Substitutions in a minibinder against a Chryseobacterium DUF2511 protein

The target was a DUF2511 domain-containing protein from Chryseobacterium, possibly a single domain of it.

Target sequence: MSCNSTEHKTLKFTKANYNGKWPFSVSQVEIYCSGYSQIYCKADNGKTYALNGSAKGASHNDPSISKVEEIWLDDPDWEGLKISYGDFITQGLILCENR

Starting minibinder: NILNEAIKLLEERKNKLLSLTSSPRIKNIITRIFAQLKRSFVNDYFDFVKYGPKDPKYREEILNIYLSELKEKIEKKSKFILRLIAQ

Predicted structure:
Amino acid sequence: MSCNSTEHKTLKFTKANYNGKWPFSVSQVEIYCSGYSQIYCKADNGKTYALNGSAKGASHNDPSISKVEEIWLDDPDWEGLKISYGDFITQGLILCENR
Amino acid sequence: NILNEAIKLLEERKNKLLSLTSSPRIKNIITRIFAQLKRSFVNDYFDFVKYGPKDPKYREEILNIYLSELKEKIEKKSKFILRLIAQ
């Protein structure tokens, strides 16, 4: 029996503790890997978002999965750009590799 | 293929918008926006190709959806850029 209960393989991130620009309009996300390296985040608003291409493809007809653009912040320093959330995809893919 | 079509679409629209202004500031904004759109599409494309199901018909369906969504994003950013140029 696994001590850490990694069945879901989730990582929690909060705006308050994040090192860097926080990319979302929500204050907390839980990153998880599902299926074929599909990276999702569950936000503290109760919604789940597809982050990478594999997740977007798998969830394109799933009304319970929302588009990340709903919470994805504009970059206050670079007019017209979004704040990168690529770090969350990288962390999620590591979860996929760890079973 | 769909990746080449997306890159062509991005470059054509970027170059058209660049031709509408002489402002170095606005040219820089256009370039940055289109670089970000390209990076986002390319990342999604290769994530799906690498990790997604391999059925060719399903792949074409999903990649065409990605392309359609990219076209919508291009139109939204084009409107934003045109408003900057008009100021």

Every structure and binding effect described here was predicted by computation, not measured.

The binder carrying D to S at position 44 and F to L at position 48, both in its second helix, was predicted to underperform the starting design by far. D44 had formed a salt bridge with target K56 and a hydrogen bond to the backbone of target G53, while F48 lay against target G57. Serine cannot supply that charge, but the variant could not be placed reliably, and the blame could not be divided.

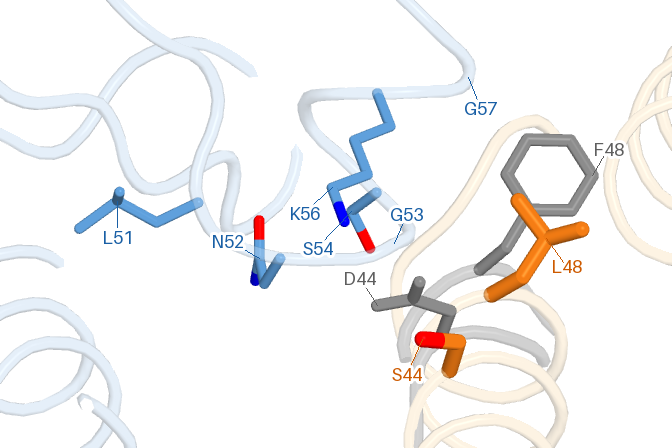
D to S at position 44 and F to L at position 48 near target G53, K56 and G57, with old side chains gray, new ones orange and target residues blue. Each close-up shows one of several predicted models, with close polar atoms joined by dashes; some don't hold up in repeat predictions, and the text doesn't count them.

For Y to Q at position 51, further along that helix, the prediction was, in a word, neutral. Tyrosine had touched target S37 and L93, and glutamine kept only S37. The ring seemed dispensable, and the starting design remained the current lead.

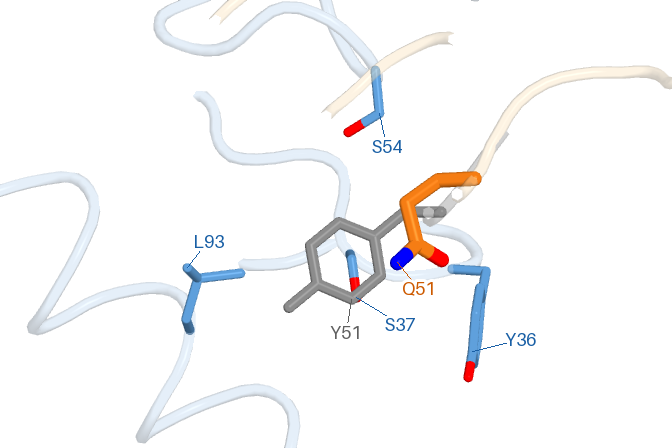
Y to Q at position 51, with target Y36, S37, S54 and L93.

The computed call for I to E at position 33 with F to H at position 48 was a large loss. I33, also in the second helix, had nestled against target G80 and L81. Both substitutions put polar groups on largely nonpolar surfaces, a plausible cost, but no trustworthy pose emerged to test that idea.

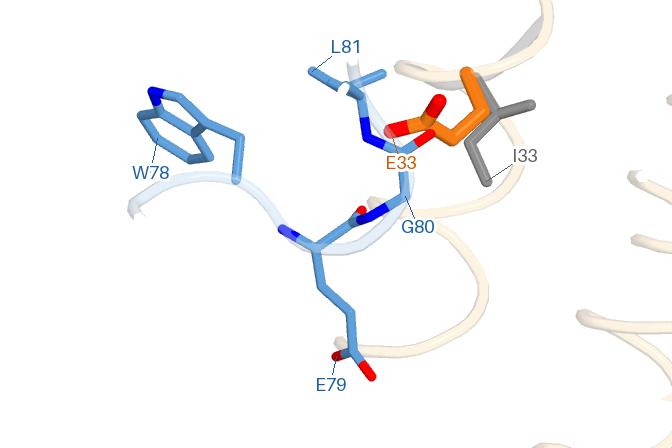
I to E at position 33, laid onto the earlier design's pose, with target W78, E79, G80 and L81.

After I to W at position 62, in the third helix, the binder was expected to bind more loosely. Tryptophan met the same target residues as isoleucine, G57 and H60, and binder F48 even gained contact with target G53. The contacts did not explain the loss.

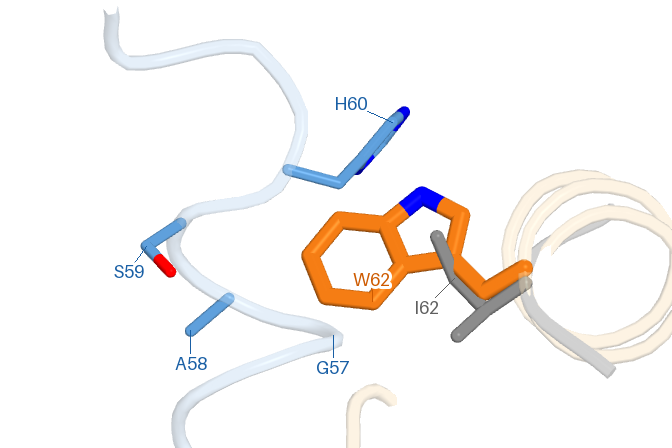
W in place of I at position 62, with target G57, A58, S59 and H60.

The variant carrying F to L at position 48 alone fell short of the current lead in predicted binding. Where phenylalanine had rested on target G57, leucine only grazed G53, S54 and G57. Binder Y66 picked up target K56, but binder D47 lost target N52, and binder Y58 lost its hydrogen bond to the G57 backbone. Glycine offers no side chain to meet, so leucine may have lacked the reach.

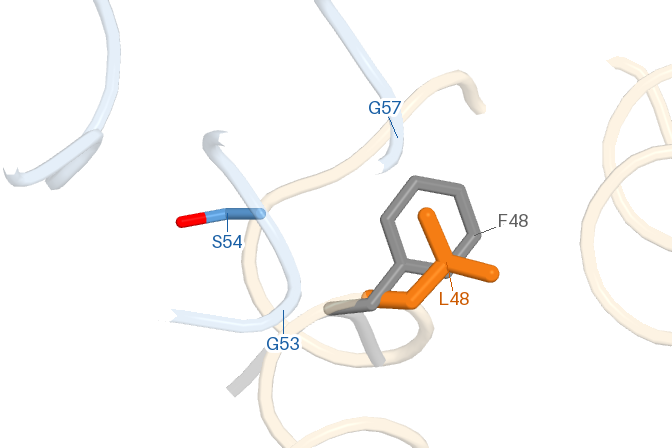
F to L at position 48, with target G53, S54 and G57.

Taken together, I to E at position 29 and Y to K at position 51 were, by prediction, far worse. I29, in the second helix, had only brushed target E79, so a glutamate there might have been repelled. With no dependable pose and Y51 replaced as well, that remained a guess.

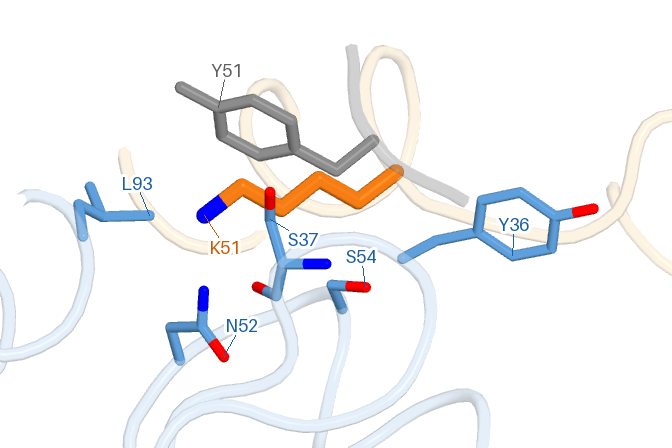
Y to K at position 51, laid onto the earlier design's pose, with target Y36, S37, N52, S54 and L93.

The modelled verdict on I to L at position 33 was a loss. Leucine kept target L81 but gave up G80. The two side chains are equally large and similarly greasy, so isoleucine's branch near the backbone probably fitted this target loop better.

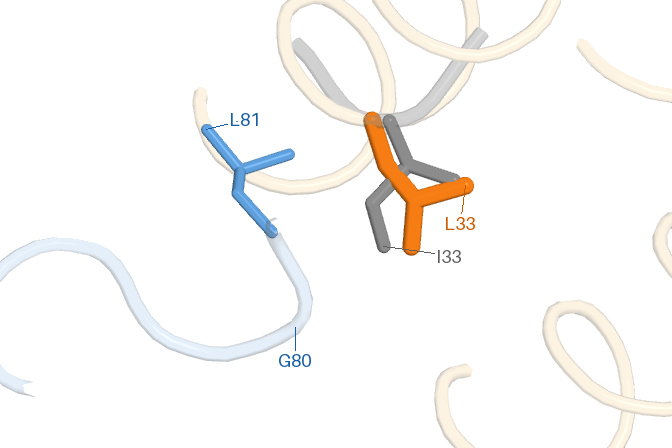
I to L at position 33, with target G80 and L81.

With K to N at position 77, in the third helix, predicted binding became much weaker. Lysine had donated a hydrogen bond to the backbone of target G80, which asparagine hardly reached. Asparagine can donate too, but was presumably too short, and it lacks the charge.

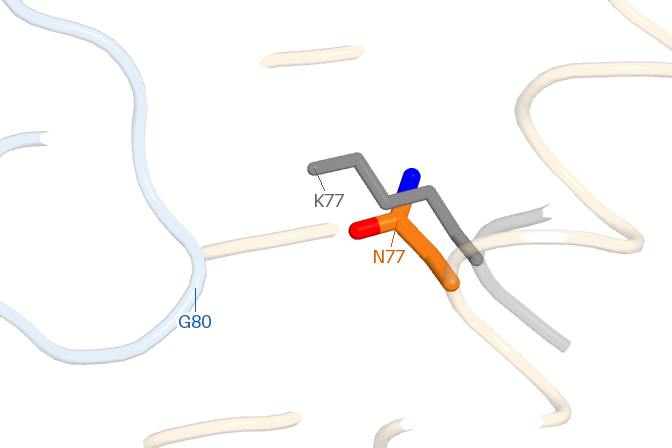
K to N at position 77, with target G80.

The binder carrying Y to I at position 58, early in the third helix, was predicted to trail the current lead. Tyrosine had hydrogen-bonded to the backbone of target G57, whereas isoleucine, shorter and without a hydroxyl, made no lasting contact. That lost bond was the likely cost.

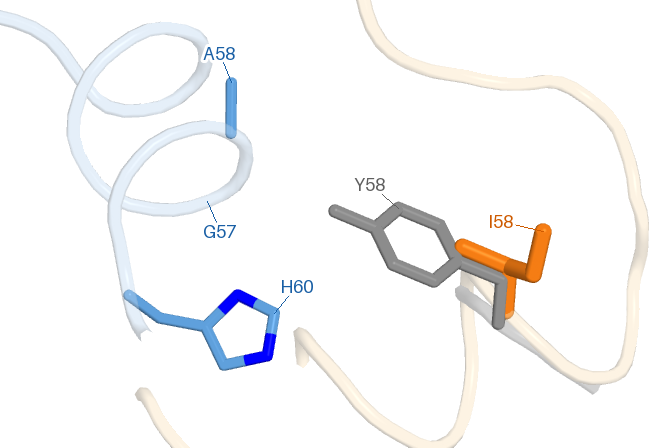
Y to I at position 58, with target G57, A58 and H60.

For Y to R at position 58 with F to R at position 80, the short answer from the prediction was much worse. R58 gave up the backbone bond and only skimmed target H60 and N61. In the third helix, F80 had covered target E79 and G80, and R80 instead formed salt bridges with target D74 and E79. Binder I29 gained contact with E79, but binder R25 lost its salt bridge there, so the new pairing may partly have displaced an old one.

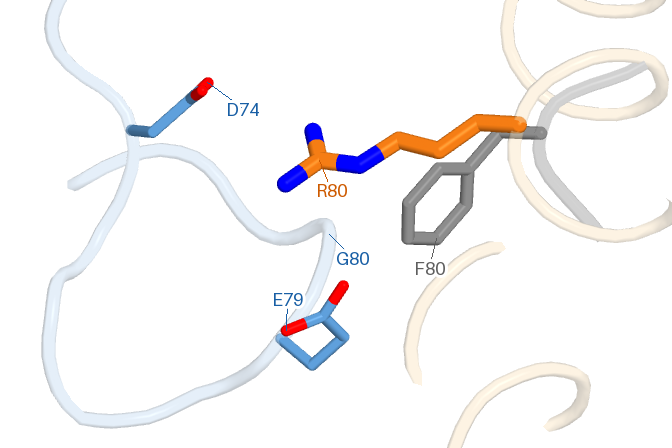
F to R at position 80, with target D74, E79 and G80.

The computed call on K to L at position 77 was a heavy loss. Leucine cannot hydrogen-bond through its side chain and scarcely met target G80. Together with the asparagine result, this suggested a need for lysine's long reach and charged tip.

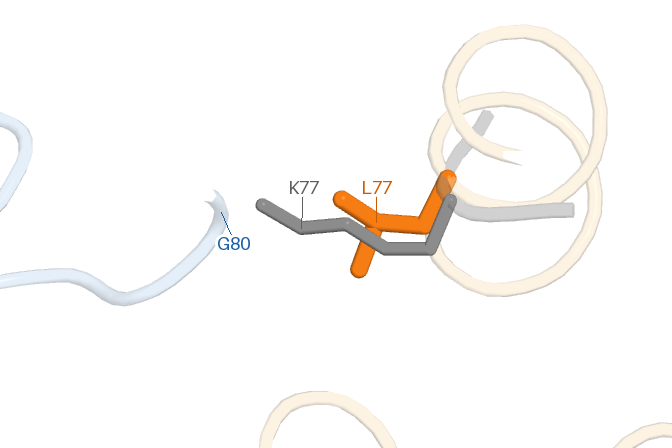
K to L at position 77, with target G80.

After Y to F at position 66, in the third helix, the binder was predicted to bind more tightly. Tyrosine had touched target G53 and hydrogen-bonded to the backbone at G53 and G57. Phenylalanine gave up that bonding but lay against G53, K56 and G57, while binder F48 gained G53. A buried hydroxyl must shed its water, and perhaps this one never repaid the cost, or kept the ring from settling. This variant became the current lead.

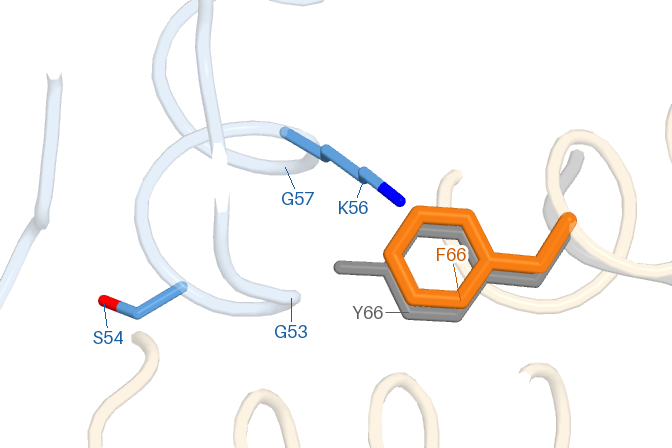
Y to F at position 66, with target G53, S54, K56 and G57.

Adding K to E at position 38 gave a binder that roughly matched the current lead in predicted binding. Neither side chain at this second-helix position engaged the target consistently, which probably explained why reversing the charge mattered so little. It was not kept.

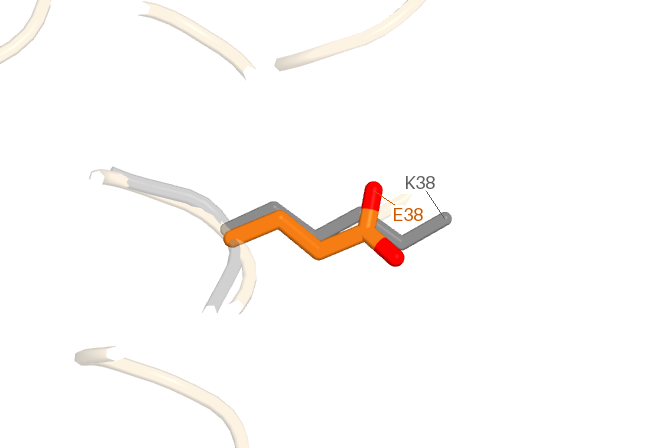
K to E at position 38, with no target residue close enough to be drawn.

In a word, the prediction for Y to N at position 51 with K to N at position 73 was neutral. In the current lead, Y51 touched target S37 and S54, and asparagine kept only S37. N73, in the third helix, lost lysine's salt bridge with target E69, while binder D47 gained hydrogen bonding to target S54. Gain and loss may have cancelled, and neither substitution was carried forward.

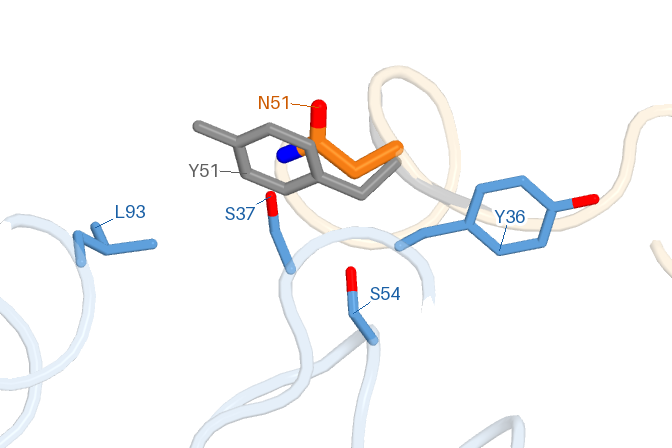
Y to N at position 51, with target Y36, S37, S54 and L93.

The modelled result of D to A at position 44 with Y to L at position 58 was a large loss. Alanine forfeited the salt bridge to target K56 and the bond to the G53 backbone, leaving only a faint touch on G53. L58 lost hold of target G57 and H60. The pose shifted, and binder F48, Y51 and L84 lost contact with target G53, S54 and E79, respectively. Removing polar anchors probably let the binder slip, though their shares could not be separated.

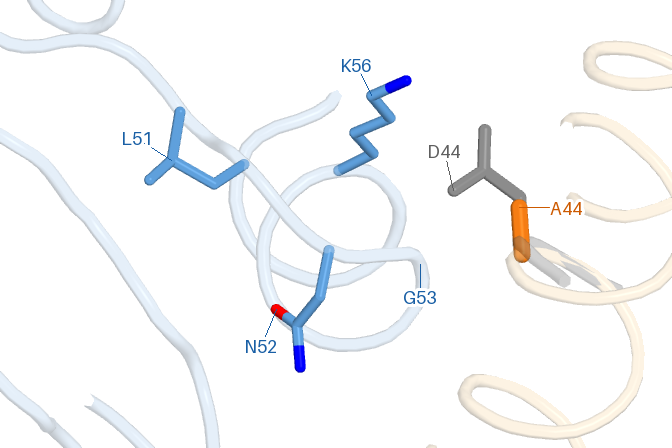
D to A at position 44, with target L51, N52, G53 and K56.

After E to L at position 61 and L to D at position 84, both in the third helix, the binder was expected to bind much as before. Position 61 only brushed target H60 either way. L84 had leaned on target E79, and aspartate put a like charge beside it, while binder I62 gained contact with target G57. Water may have screened the repulsion near the helix end. The current lead stayed.

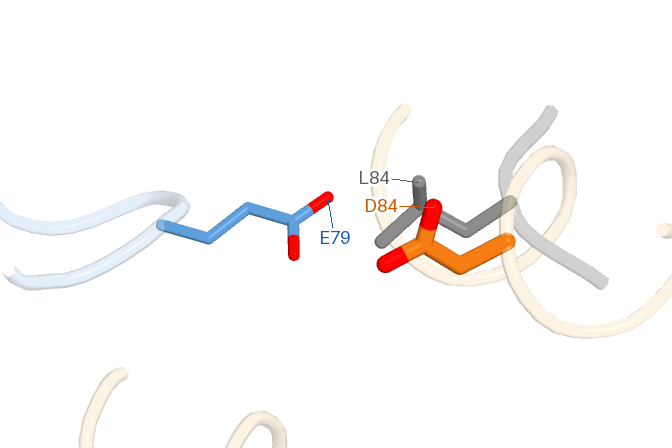
L to D at position 84, with target E79.

The variant carrying F to M at position 48 and Y to N at position 51 was predicted to outperform the current lead. Methionine kept target G57 but released G53, and asparagine traded target S37 and S54 for Y36. Binder D47 gained packing and hydrogen bonding with target S54, and binder P53, in a loop, met target G57. Binder Y58 and L84 lost their packing against target H60 and E79, respectively. The D47 bond had also appeared in the earlier N51 variant, hinting that the smaller residue made room, while long, flexible methionine may have adapted where leucine could not. Neither could be credited alone, and both were kept.

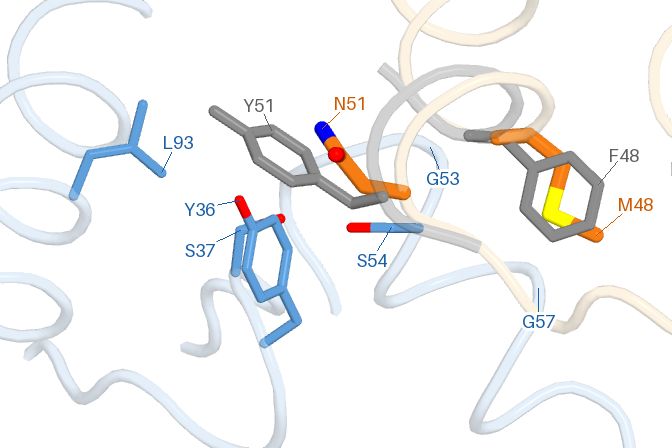
Y to N at position 51 and F to M at position 48, with target Y36, S37, G53, S54, G57 and L93.

That variant, combining M48, N51 and F66, was the best of the run. It was predicted to bind far better than the starting design, with a confidently modelled interface.

Final sequence: NILNEAIKLLEERKNKLLSLTSSPRIKNIITRIFAQLKRSFVNDYFDMVKNGPKDPKYREEILNIFLSELKEKIEKKSKFILRLIAQ

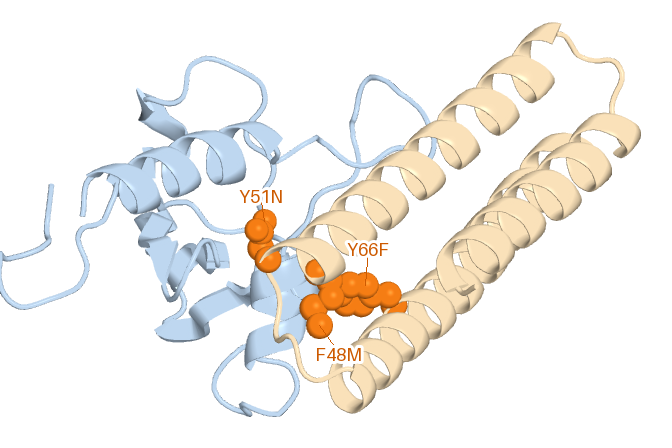
The whole final complex, with the target pale blue, the binder pale orange and the side chains that differ from the start as orange spheres.

The predictions favored a binder that gripped two glycine-bearing patches of the target. At the target helix around G53 and G57, they favored phenylalanine over tyrosine at binder position 66, isoleucine over tryptophan at 62, and tyrosine at 58 to bond to the backbone. Position 48 suited phenylalanine or, alongside N51, methionine, but not leucine. Binder D44 paired with target K56 and looked worth keeping, although it was only replaced in combination. A small polar residue at 51 accompanied closer bonding between binder D47 and target S54.

At the target loop from W78 to K82, the predictions favored isoleucine at binder position 33 and lysine at 77, with binder R25, R32, Q36 and F80 completing the contact. Between the patches, binder E69 and K73 paired with target K67 and E69, respectively. Positions 38, 61 and 84 appeared tolerant. The changes to avoid were shortening the side chains that reached the target's backbone and, less certainly, putting charge on the nonpolar contacts at 33 and 80.